Designing a minibinder against a Nocardiaceae DUF3168 protein

The binder covers a patch of strands and neighbouring loops on its target, a DUF3168 domain-containing protein from Nocardiaceae. This surface includes an acidic loop, an exposed phenylalanine and an arginine, and the 74-residue binder meets it with three helices. All structures and binding outcomes here are predictions from modelled complexes, not measurements.

Target sequence: MTWQFPDAENVMCDLLDPIAPASTWLGDDWEKNLPQIQVNRIGGGLDPDEVTDTARLQVAVFAVNRAEVQRLNTLVRNAVREAEFSEVGGVQIDTTSEAIAGQQVPDSNPDDRRVISTYTLAFREQDL

Starting binder: SYRERFRDLSDRLYDLAKSYLERAKDANGEFDYELYGKSQYYAYLFKQVPEKAKESEEAREEFIRFLEEVLANA

Predicted structure:
């Protein structure tokens, strides 16, 4: 029995994996394996009473062109919104929010497109 | 402790919000907006718990008493 706060990065990856391969880092051949989603925790923390852990997660969508990255980004936004009060991979998600809407980020490789967003996922401690 | 009290209240608010949402969707093909409204009310209260945890001890006690009364009538 392990009563703990969930690993927010893993939960987000599990949530988004049906849309495109989701991971916390890109592999060596990521440019040839598009689309991909990269998830990293960039902040957040426990409330003072240690009831809720709110994680700030950066989500980067990579695709072969601008149209595909925008299409996938819409699916990501919808998936996160629908995850509120739901269970993903045996983990209960409390609330979700979109802290920073998608931003198109120029890339040195003109064939690569990316959109970066910031979401929050909140969790209570649970038996995992 | 505040941790245990808030956790208990959070669990109960979450269960109410989720239950009403599921019931609003499960009306034999028709969405029940009255039940959805109740779901949204309890979800709003649930979302206030971490915000209230940042406030004074007096404010936290006041909020806990309020939630206990709300849940007693739920």
């Amino acid at each position: 029995m392990t009563w703990q706060f969930p690993d927010a990065e893993n939960v987000m990856c599990d949530l988004l994996d049906p849309i495109a391969p989701a991971s916390t880092w890109l592999g060596d051949d990521w440019e040839k394996n598009l689309p991909q989603i990269q998830v990293n925790r960039i902040g957040g923390g426990l409330d003072p009473d240690e009831v809720t852990d709110t994680a700030r997660l950066q989500v980067a969508v990579f695709a072969v062109n601008r149209a595909e990255v925008q299409r996938l980004n819409t699916l990501v936004r919808n998936a996160v919104r629908e995850a509120e009060f739901s269970e993903v991979g045996g983990v209960q998600i409390d609330t979700t929010s979109e802290a920073i809407a998608g931003q198109q980020v120029p890339d040195s490789n003109p064939d690569d497109r990316r959109v970066i967003s910031t979401y929050t996922l909140a969790f209570r401690e649970q038996d995992l | 402790s505040y941790r245990e009290r808030f956790r208990d209240l959070s669990d109960r608010l979450y269960d109410l919000a989720k239950s009403y949402l599921e019931r609003a969707k499960d009306a034999n093909g028709e969405f029940d907006y009255e039940l959805y409204g109740k779901s949204q009310y309890y979800a709003y209260l649930f979302k206030q718990v971490p915000e209230k945890a940042k406030e004074s001890e007096e404010a936290r006690e006041e909020f806990i008493r309020f939630l206990e009364e709300v849940l007693a009538n739920a």

Each design is made from the current lead, initially the starting binder, and compared with it. Edits always name binder residues.

1. Q: If we swap in S10I, is the binder predicted to hold the target any differently? A: Not really, and the lead stays. S10, in helix 1, only grazes target V51 and R124, whereas isoleucine rests against R124. Binder Y14 gains a hydrogen bond to the target's I93 backbone, but losses elsewhere, including the salt bridge from binder R60 to target D49, may offset these gains.

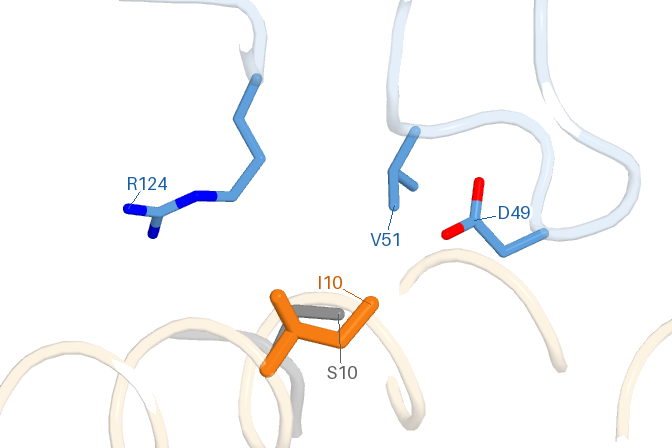
S10I beside target D49, V51 and R124, with the old side chain gray, the new one orange and target residues blue. Throughout, dashed lines are the polar contacts of just the one model drawn; only those that persist from model to model count as bonds in the text.

2. Q: Is predicted binding impaired by D11R/A43M/P50Y? A: Yes, severely, and the binder can no longer be placed reliably. In the lead, D11 pairs with target R124, while in helix 2, A43 meets target F85 and P50 skims target D47 and T52. Charge reversal opposite R124 and added bulk are both plausible causes.

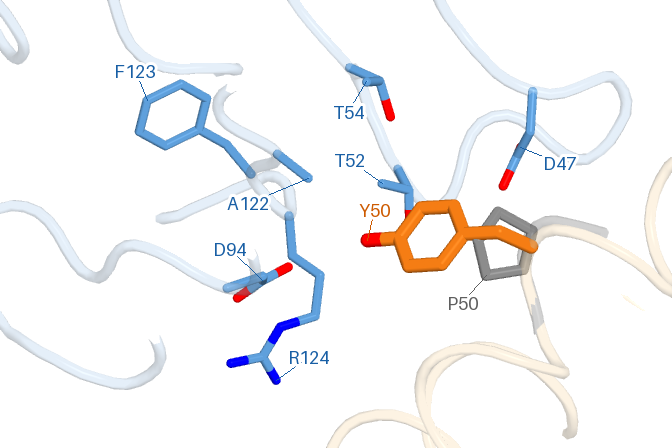
P50Y, laid onto the earlier pose, near target D47, T52, D94 and R124.

3. Q: Would K18Y/G37E/A43D be expected to mature affinity? A: No, predicted affinity erodes sharply, leaving no dependable pose. Binder K18, in helix 1, lightly touches target F85, A43 sits against that ring, and G37 has no steady partner. Aspartate at 43 probably suits neither the nonpolar ring nor the target's acidic E84, though it is not tested alone.

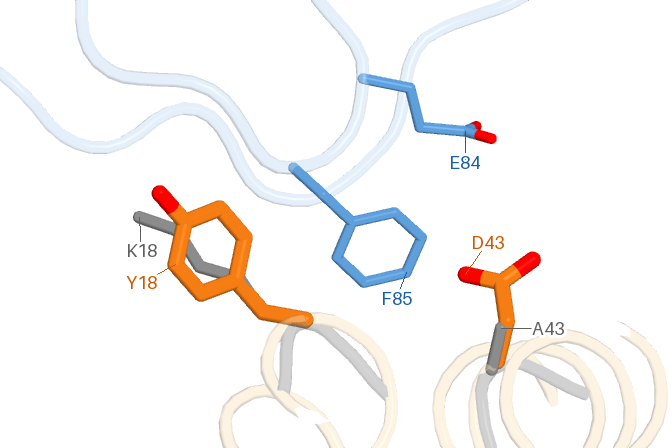
A43D and K18Y, laid onto the earlier pose, with target E84 and F85.

4. Q: With R3M/F46Y/P50A swapped in, does the modelled grip change? A: Yes, it weakens, and the pose becomes uncertain. Binder R3 lies along target D49 and E50 and makes a salt bridge to E125, which methionine cannot replace. Tyrosine adds a hydroxyl where binder F46 meets target F85, D94, T95 and R124. Either edit, or the loss of proline, could be responsible.

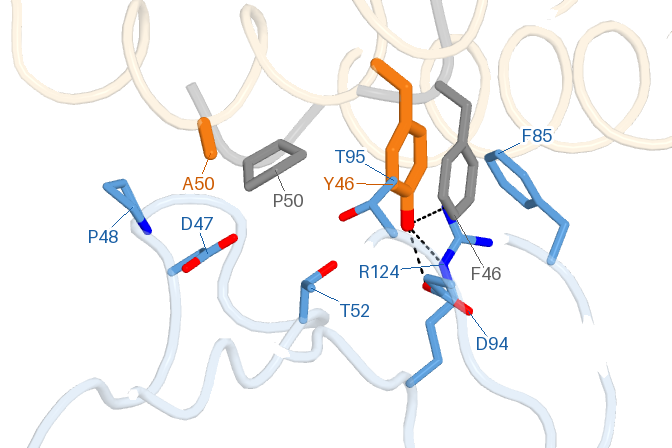
F46Y and P50A among target D47, T52, F85, D94 and T95.

5. Q: Does P50D impair computed binding? A: Yes, greatly, and no clear pose emerges. Binder P50 makes only slight contact with target D47 and T52, but aspartate here would bring a negative charge up to the acidic loop. Repulsion is a likely explanation, perhaps along with a changed helix shape.

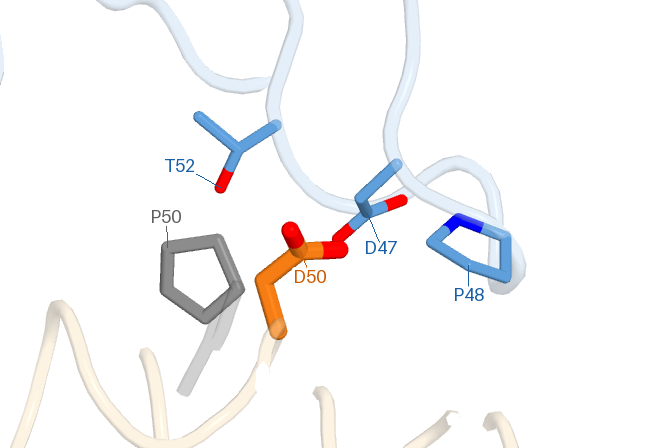
P50D beside target D47, P48 and T52.

6. Q: Would R7G/A43S/P50Q count as affinity-maturing? A: No, predicted affinity falls steeply, and the binder's placement is unresolved. Binder R7 lies against target V51 and R124, despite sharing the latter's charge, and hydrogen-bonds to the E125 backbone. Glycine removes that side chain and may loosen helix 1, although the polar replacements at 43 and 50 could also contribute.

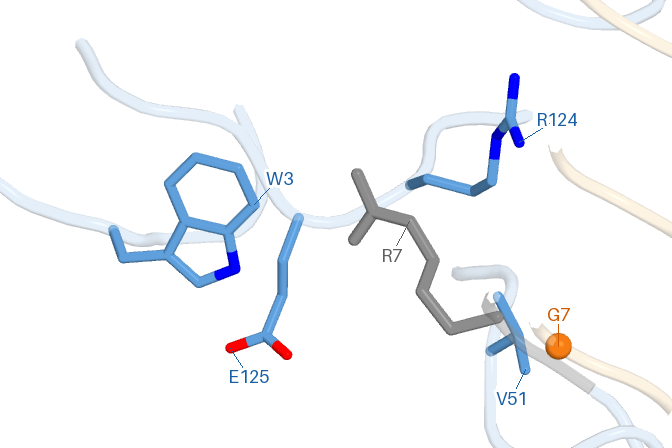
R7G with target W3, V51, R124 and E125.

7. Q: If we introduce Y2Q, does the predicted hold differ? A: Yes, it loosens, with no trustworthy pose. Y2, at the start of binder helix 1, only brushes target D49, so its contacts do not explain the loss.

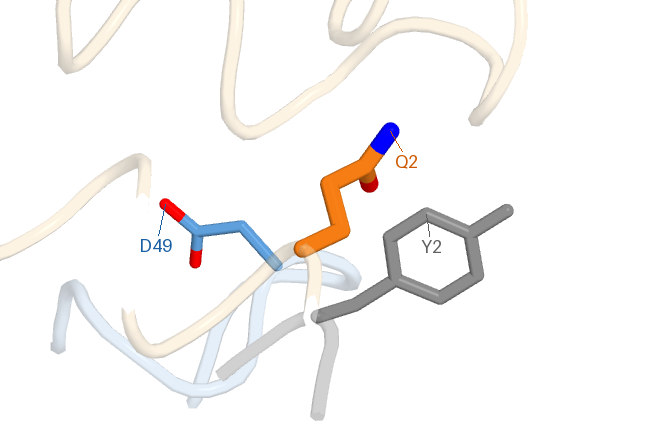
Y2Q next to target D49.

8. Q: Is modelled binding impaired by Y2F/F6Y/A17M? A: No, it is preserved, and the lead is unchanged. Binder position 2 gives up its faint touch on target D49, while 6 still meets D49 and 17 still meets target F85. Binder Y14 and K18 gain hydrogen bonds to the F85 backbone, possibly balancing losses that include binder R60's salt bridge.

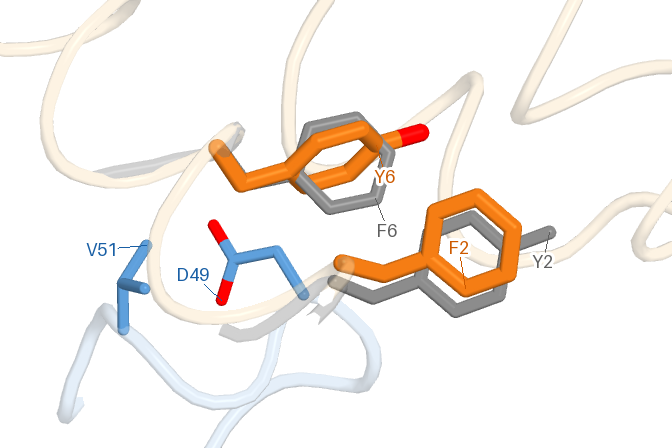
F6Y and Y2F near target D49 and V51.

9. Q: Would F6G/Y14Q/F46I mature predicted affinity? A: No, it erodes it, and the pose is in doubt. The binder loses the ring of F6 from target D49, that of Y14 from F85 and R124, and that of F46 from the patch around D94 and T95. Removing so much packing surface probably hurts, but no single edit can be blamed.

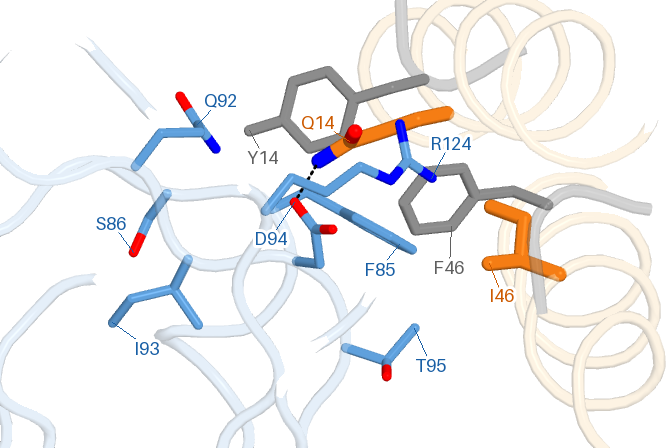
Y14Q and F46I with target F85, Q92, D94, T95 and R124.

10. Q: With K18Y alone, is the binder expected to hold on any differently? A: Yes, it holds less well and finds no settled position. Binder K18 only skims target F85, and offering that ring an aromatic neighbour does not help. Lysine's flexibility or positive charge may suit this largely acidic surface better.

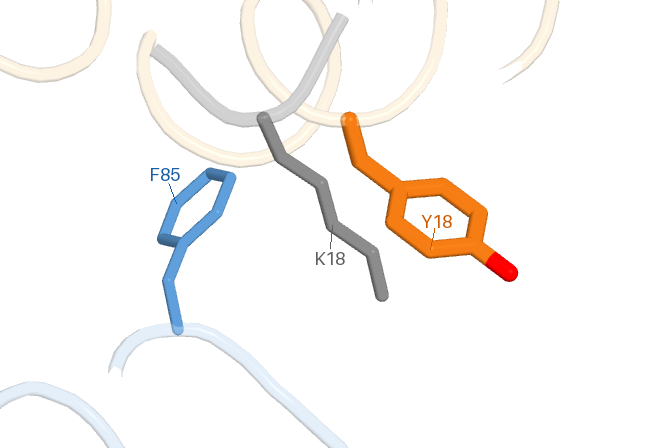
K18Y beside target F85.

11. Q: Does predicted binding suffer with S10W/K18F/K47Y? A: Yes, heavily, and the new contacts cannot be read reliably. K47, in binder helix 2, forms a salt bridge with target E84 and leans on T95. Tyrosine cannot keep that charge pair, and the large rings at 10 and 18 may also crowd the interface.

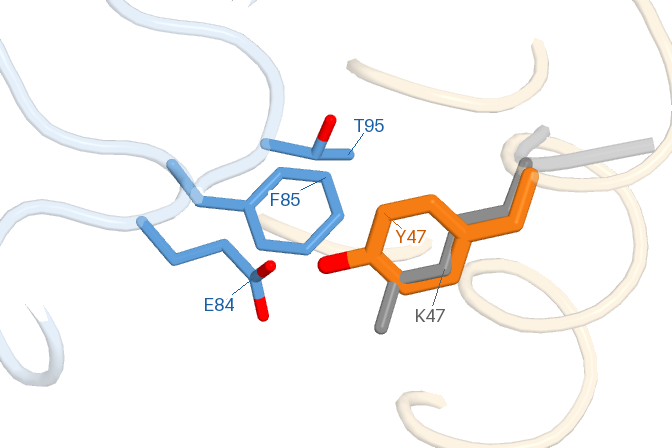
K47Y, laid onto the earlier pose, with target E84, F85 and T95.

12. Q: Would K25R/D26N/F46I be considered affinity-maturing? A: Yes, predicted affinity rises greatly, and this becomes the current lead. Binder I46 keeps contact with target F85 and T95 but leaves D94 and R124. Binder position 25 now grazes target E82, while 26 still has no steady partner. Elsewhere, binder K18 settles against F85, Q40 hydrogen-bonds to target E84 and K47 to the T96 backbone, while binder F6 leaves D49. A smaller side chain at 46 may let the helices seat better, though that edit is not isolated.

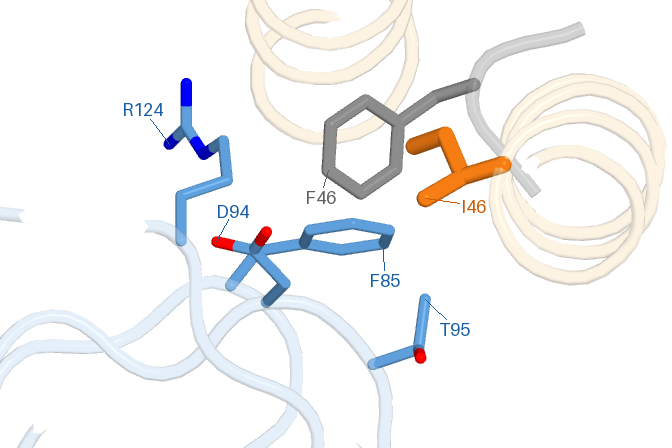
F46I among target F85, D94, T95 and R124.

13. Q: If we swap in Y2L/A43F/K52R, does the computed hold change? A: Yes, it is much weaker, and the binder shifts. Where A43 meets target F85, F43 instead meets D49 and V51, suggesting that the ring does not fit the original space. Binder position 2 drifts from D49 and V51 to target M1, and 52 remains without steady contact. Binder R7 loses target R124 and E125, and A17 loses F85.

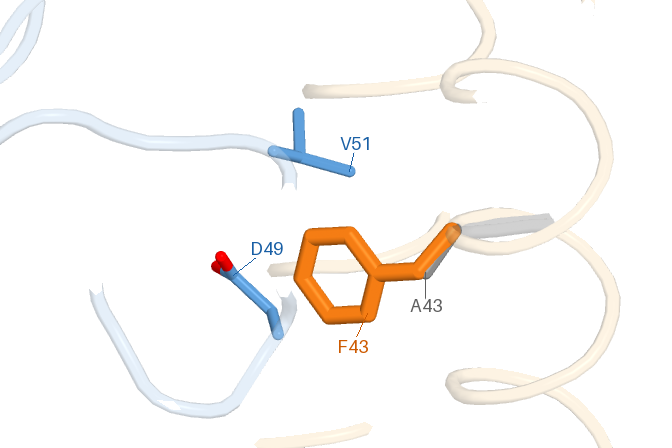
A43F near target D49 and V51, with the old binder laid onto the new pose.

14. Q: Is predicted binding impaired by R60N? A: Yes, severely. R60 reaches from binder helix 3 to form a salt bridge with target D49, which the shorter, neutral asparagine scarcely reaches. This particular lead may depend on that charge pair.

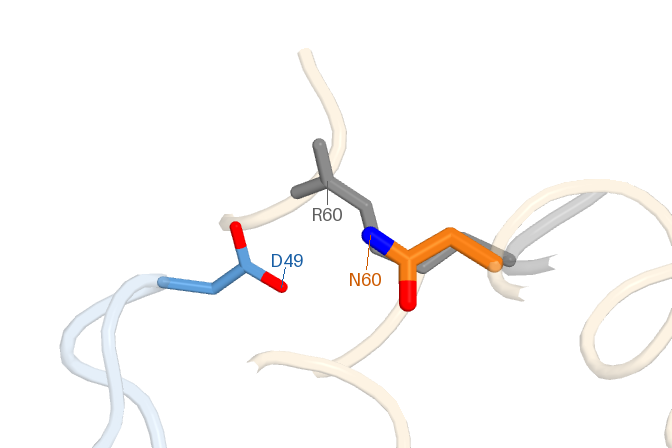
R60N opposite target D49.

15. Q: Would R25K be expected to mature affinity? A: No, predicted affinity stays flat, so the lead keeps R25. The restored lysine forms a salt bridge with target E82, which arginine only brushes. Either positive residue seems acceptable, suggesting that K25R is not the main source of the gain in design 12.

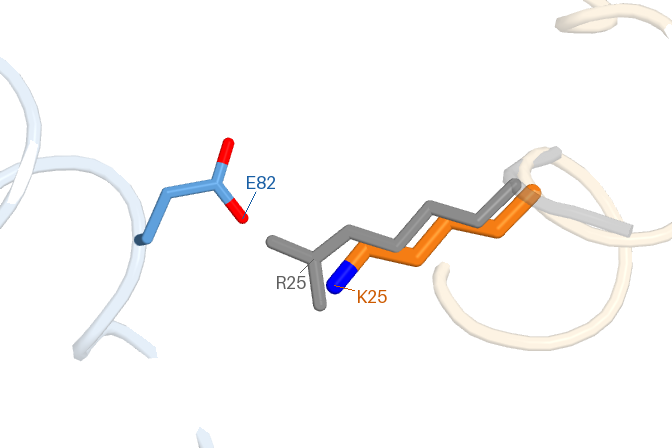
R25K beside target E82.

16. Q: With V49E in place, does the modelled binder hold on differently? A: Yes, far more weakly, and without a convincing pose. V49, in binder helix 2, lies at the fringe of target D47 and V51. As with P50D, a new acid may be repelled by the acidic loop; losing valine could also disturb the binder's own packing.

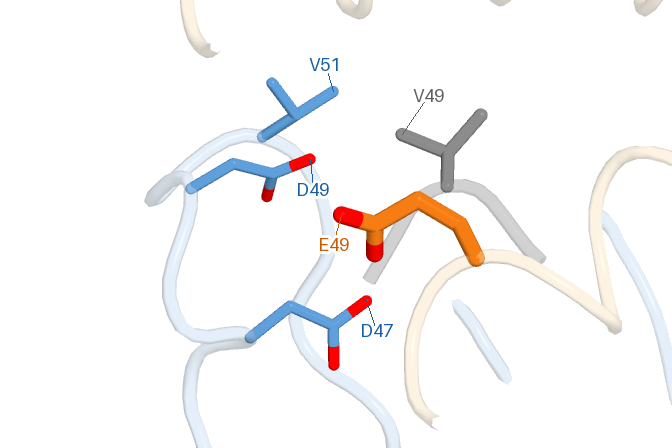
V49E near target D47, D49 and V51.

17. Q: Does I46M impair predicted binding? A: Not at all; it is enhanced, and this becomes the current lead. Binder I46 rests on target F85 and T95, whereas M46 lies against D94 and T95. Binder K18 also gains a hydrogen bond to the F85 backbone. Flexible, unbranched methionine may follow the strand surface more closely.

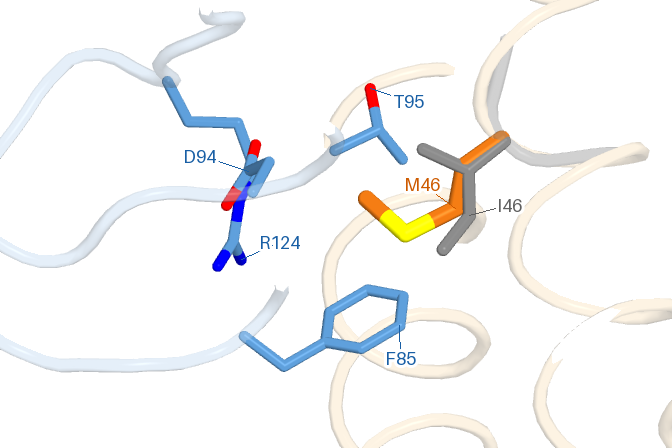
I46M with target F85, D94, T95 and R124.

18. Q: Would R7K/M46H/R60Y qualify as affinity-maturing? A: No, computed affinity drops sharply, and the pose is unreliable. Lysine keeps binder R7's charge but may miss its hydrogen bond to the target's E125 backbone. Histidine puts a polar ring where M46 meets target D94 and T95, and tyrosine cannot form R60's salt bridge to target D49. Their separate effects are unknown.

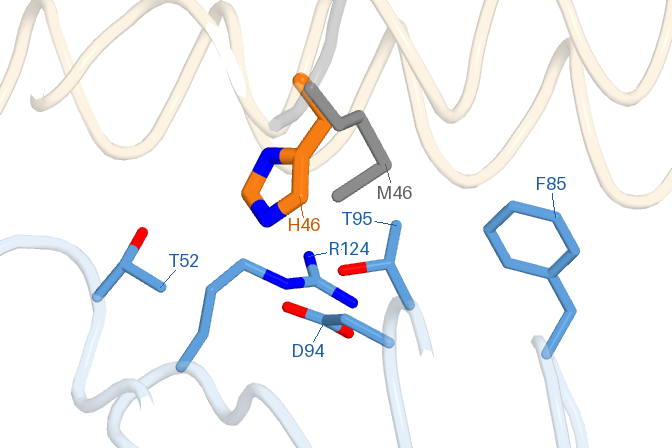
M46H, laid onto the earlier pose, with target T52, F85, D94, T95 and R124.

19. Q: If we swap R60N into the current lead, does its predicted hold change? A: Not really, and the lead keeps R60. The salt bridge to target D49 disappears, as does binder A53's contact with that residue. This differs from design 14 only in having M46, which may make the bridge dispensable, although the contacts do not show how.

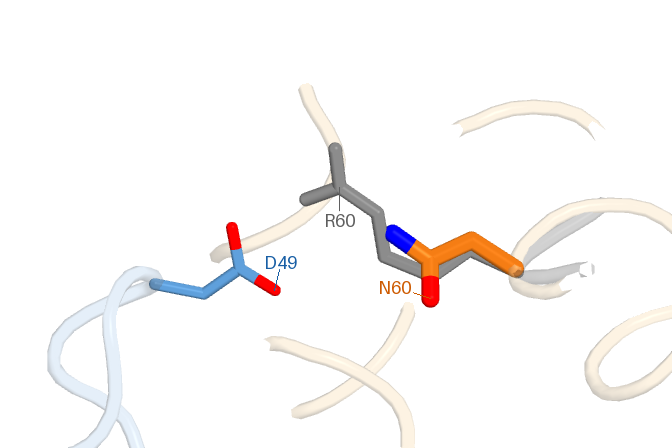
R60N with target D49.

The best design overall is design 17, which carries K25R/D26N/F46M relative to the start and is predicted to bind far better, with a confidently modelled interface.

Final binder: SYRERFRDLSDRLYDLAKSYLERARNANGEFDYELYGKSQYYAYLMKQVPEKAKESEEAREEFIRFLEEVLANA

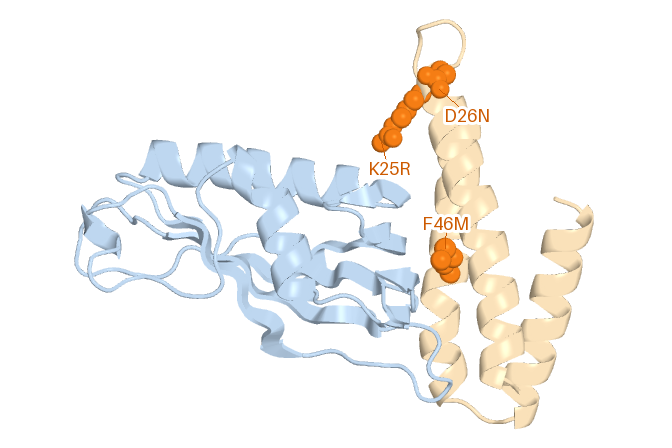
The whole final complex, with the target pale blue, the binder pale orange and side chains that differ from the start as orange spheres.

So what does this target want from a binder? The predictions favor a nonpolar, flexible side chain at binder position 46, against target D94 and T95, with methionine preferred to isoleucine. They favor surrounding target F85 with binder Y14, A17, K18, L21 and A43. Lysine does better than tyrosine at 18, and 43 is probably best left as alanine, though its replacements all come with other edits.

Around this centre, the favored design pairs binder D11 with target R124, R3 with E50, R25 with E82 and R60 with D49. Lysine also serves at 25, and the need for R60 depends on the rest of the binder. Binder Q40 hydrogen-bonds to target E84, while the long side chains of R7 and K47 reach the target's backbone at E125 and T96.

The predictions also favor keeping binder Y2 and P50. They argue against stripping several aromatic residues at once, and strongly against acids at binder positions 49 and 50, next to the target's acidic loop.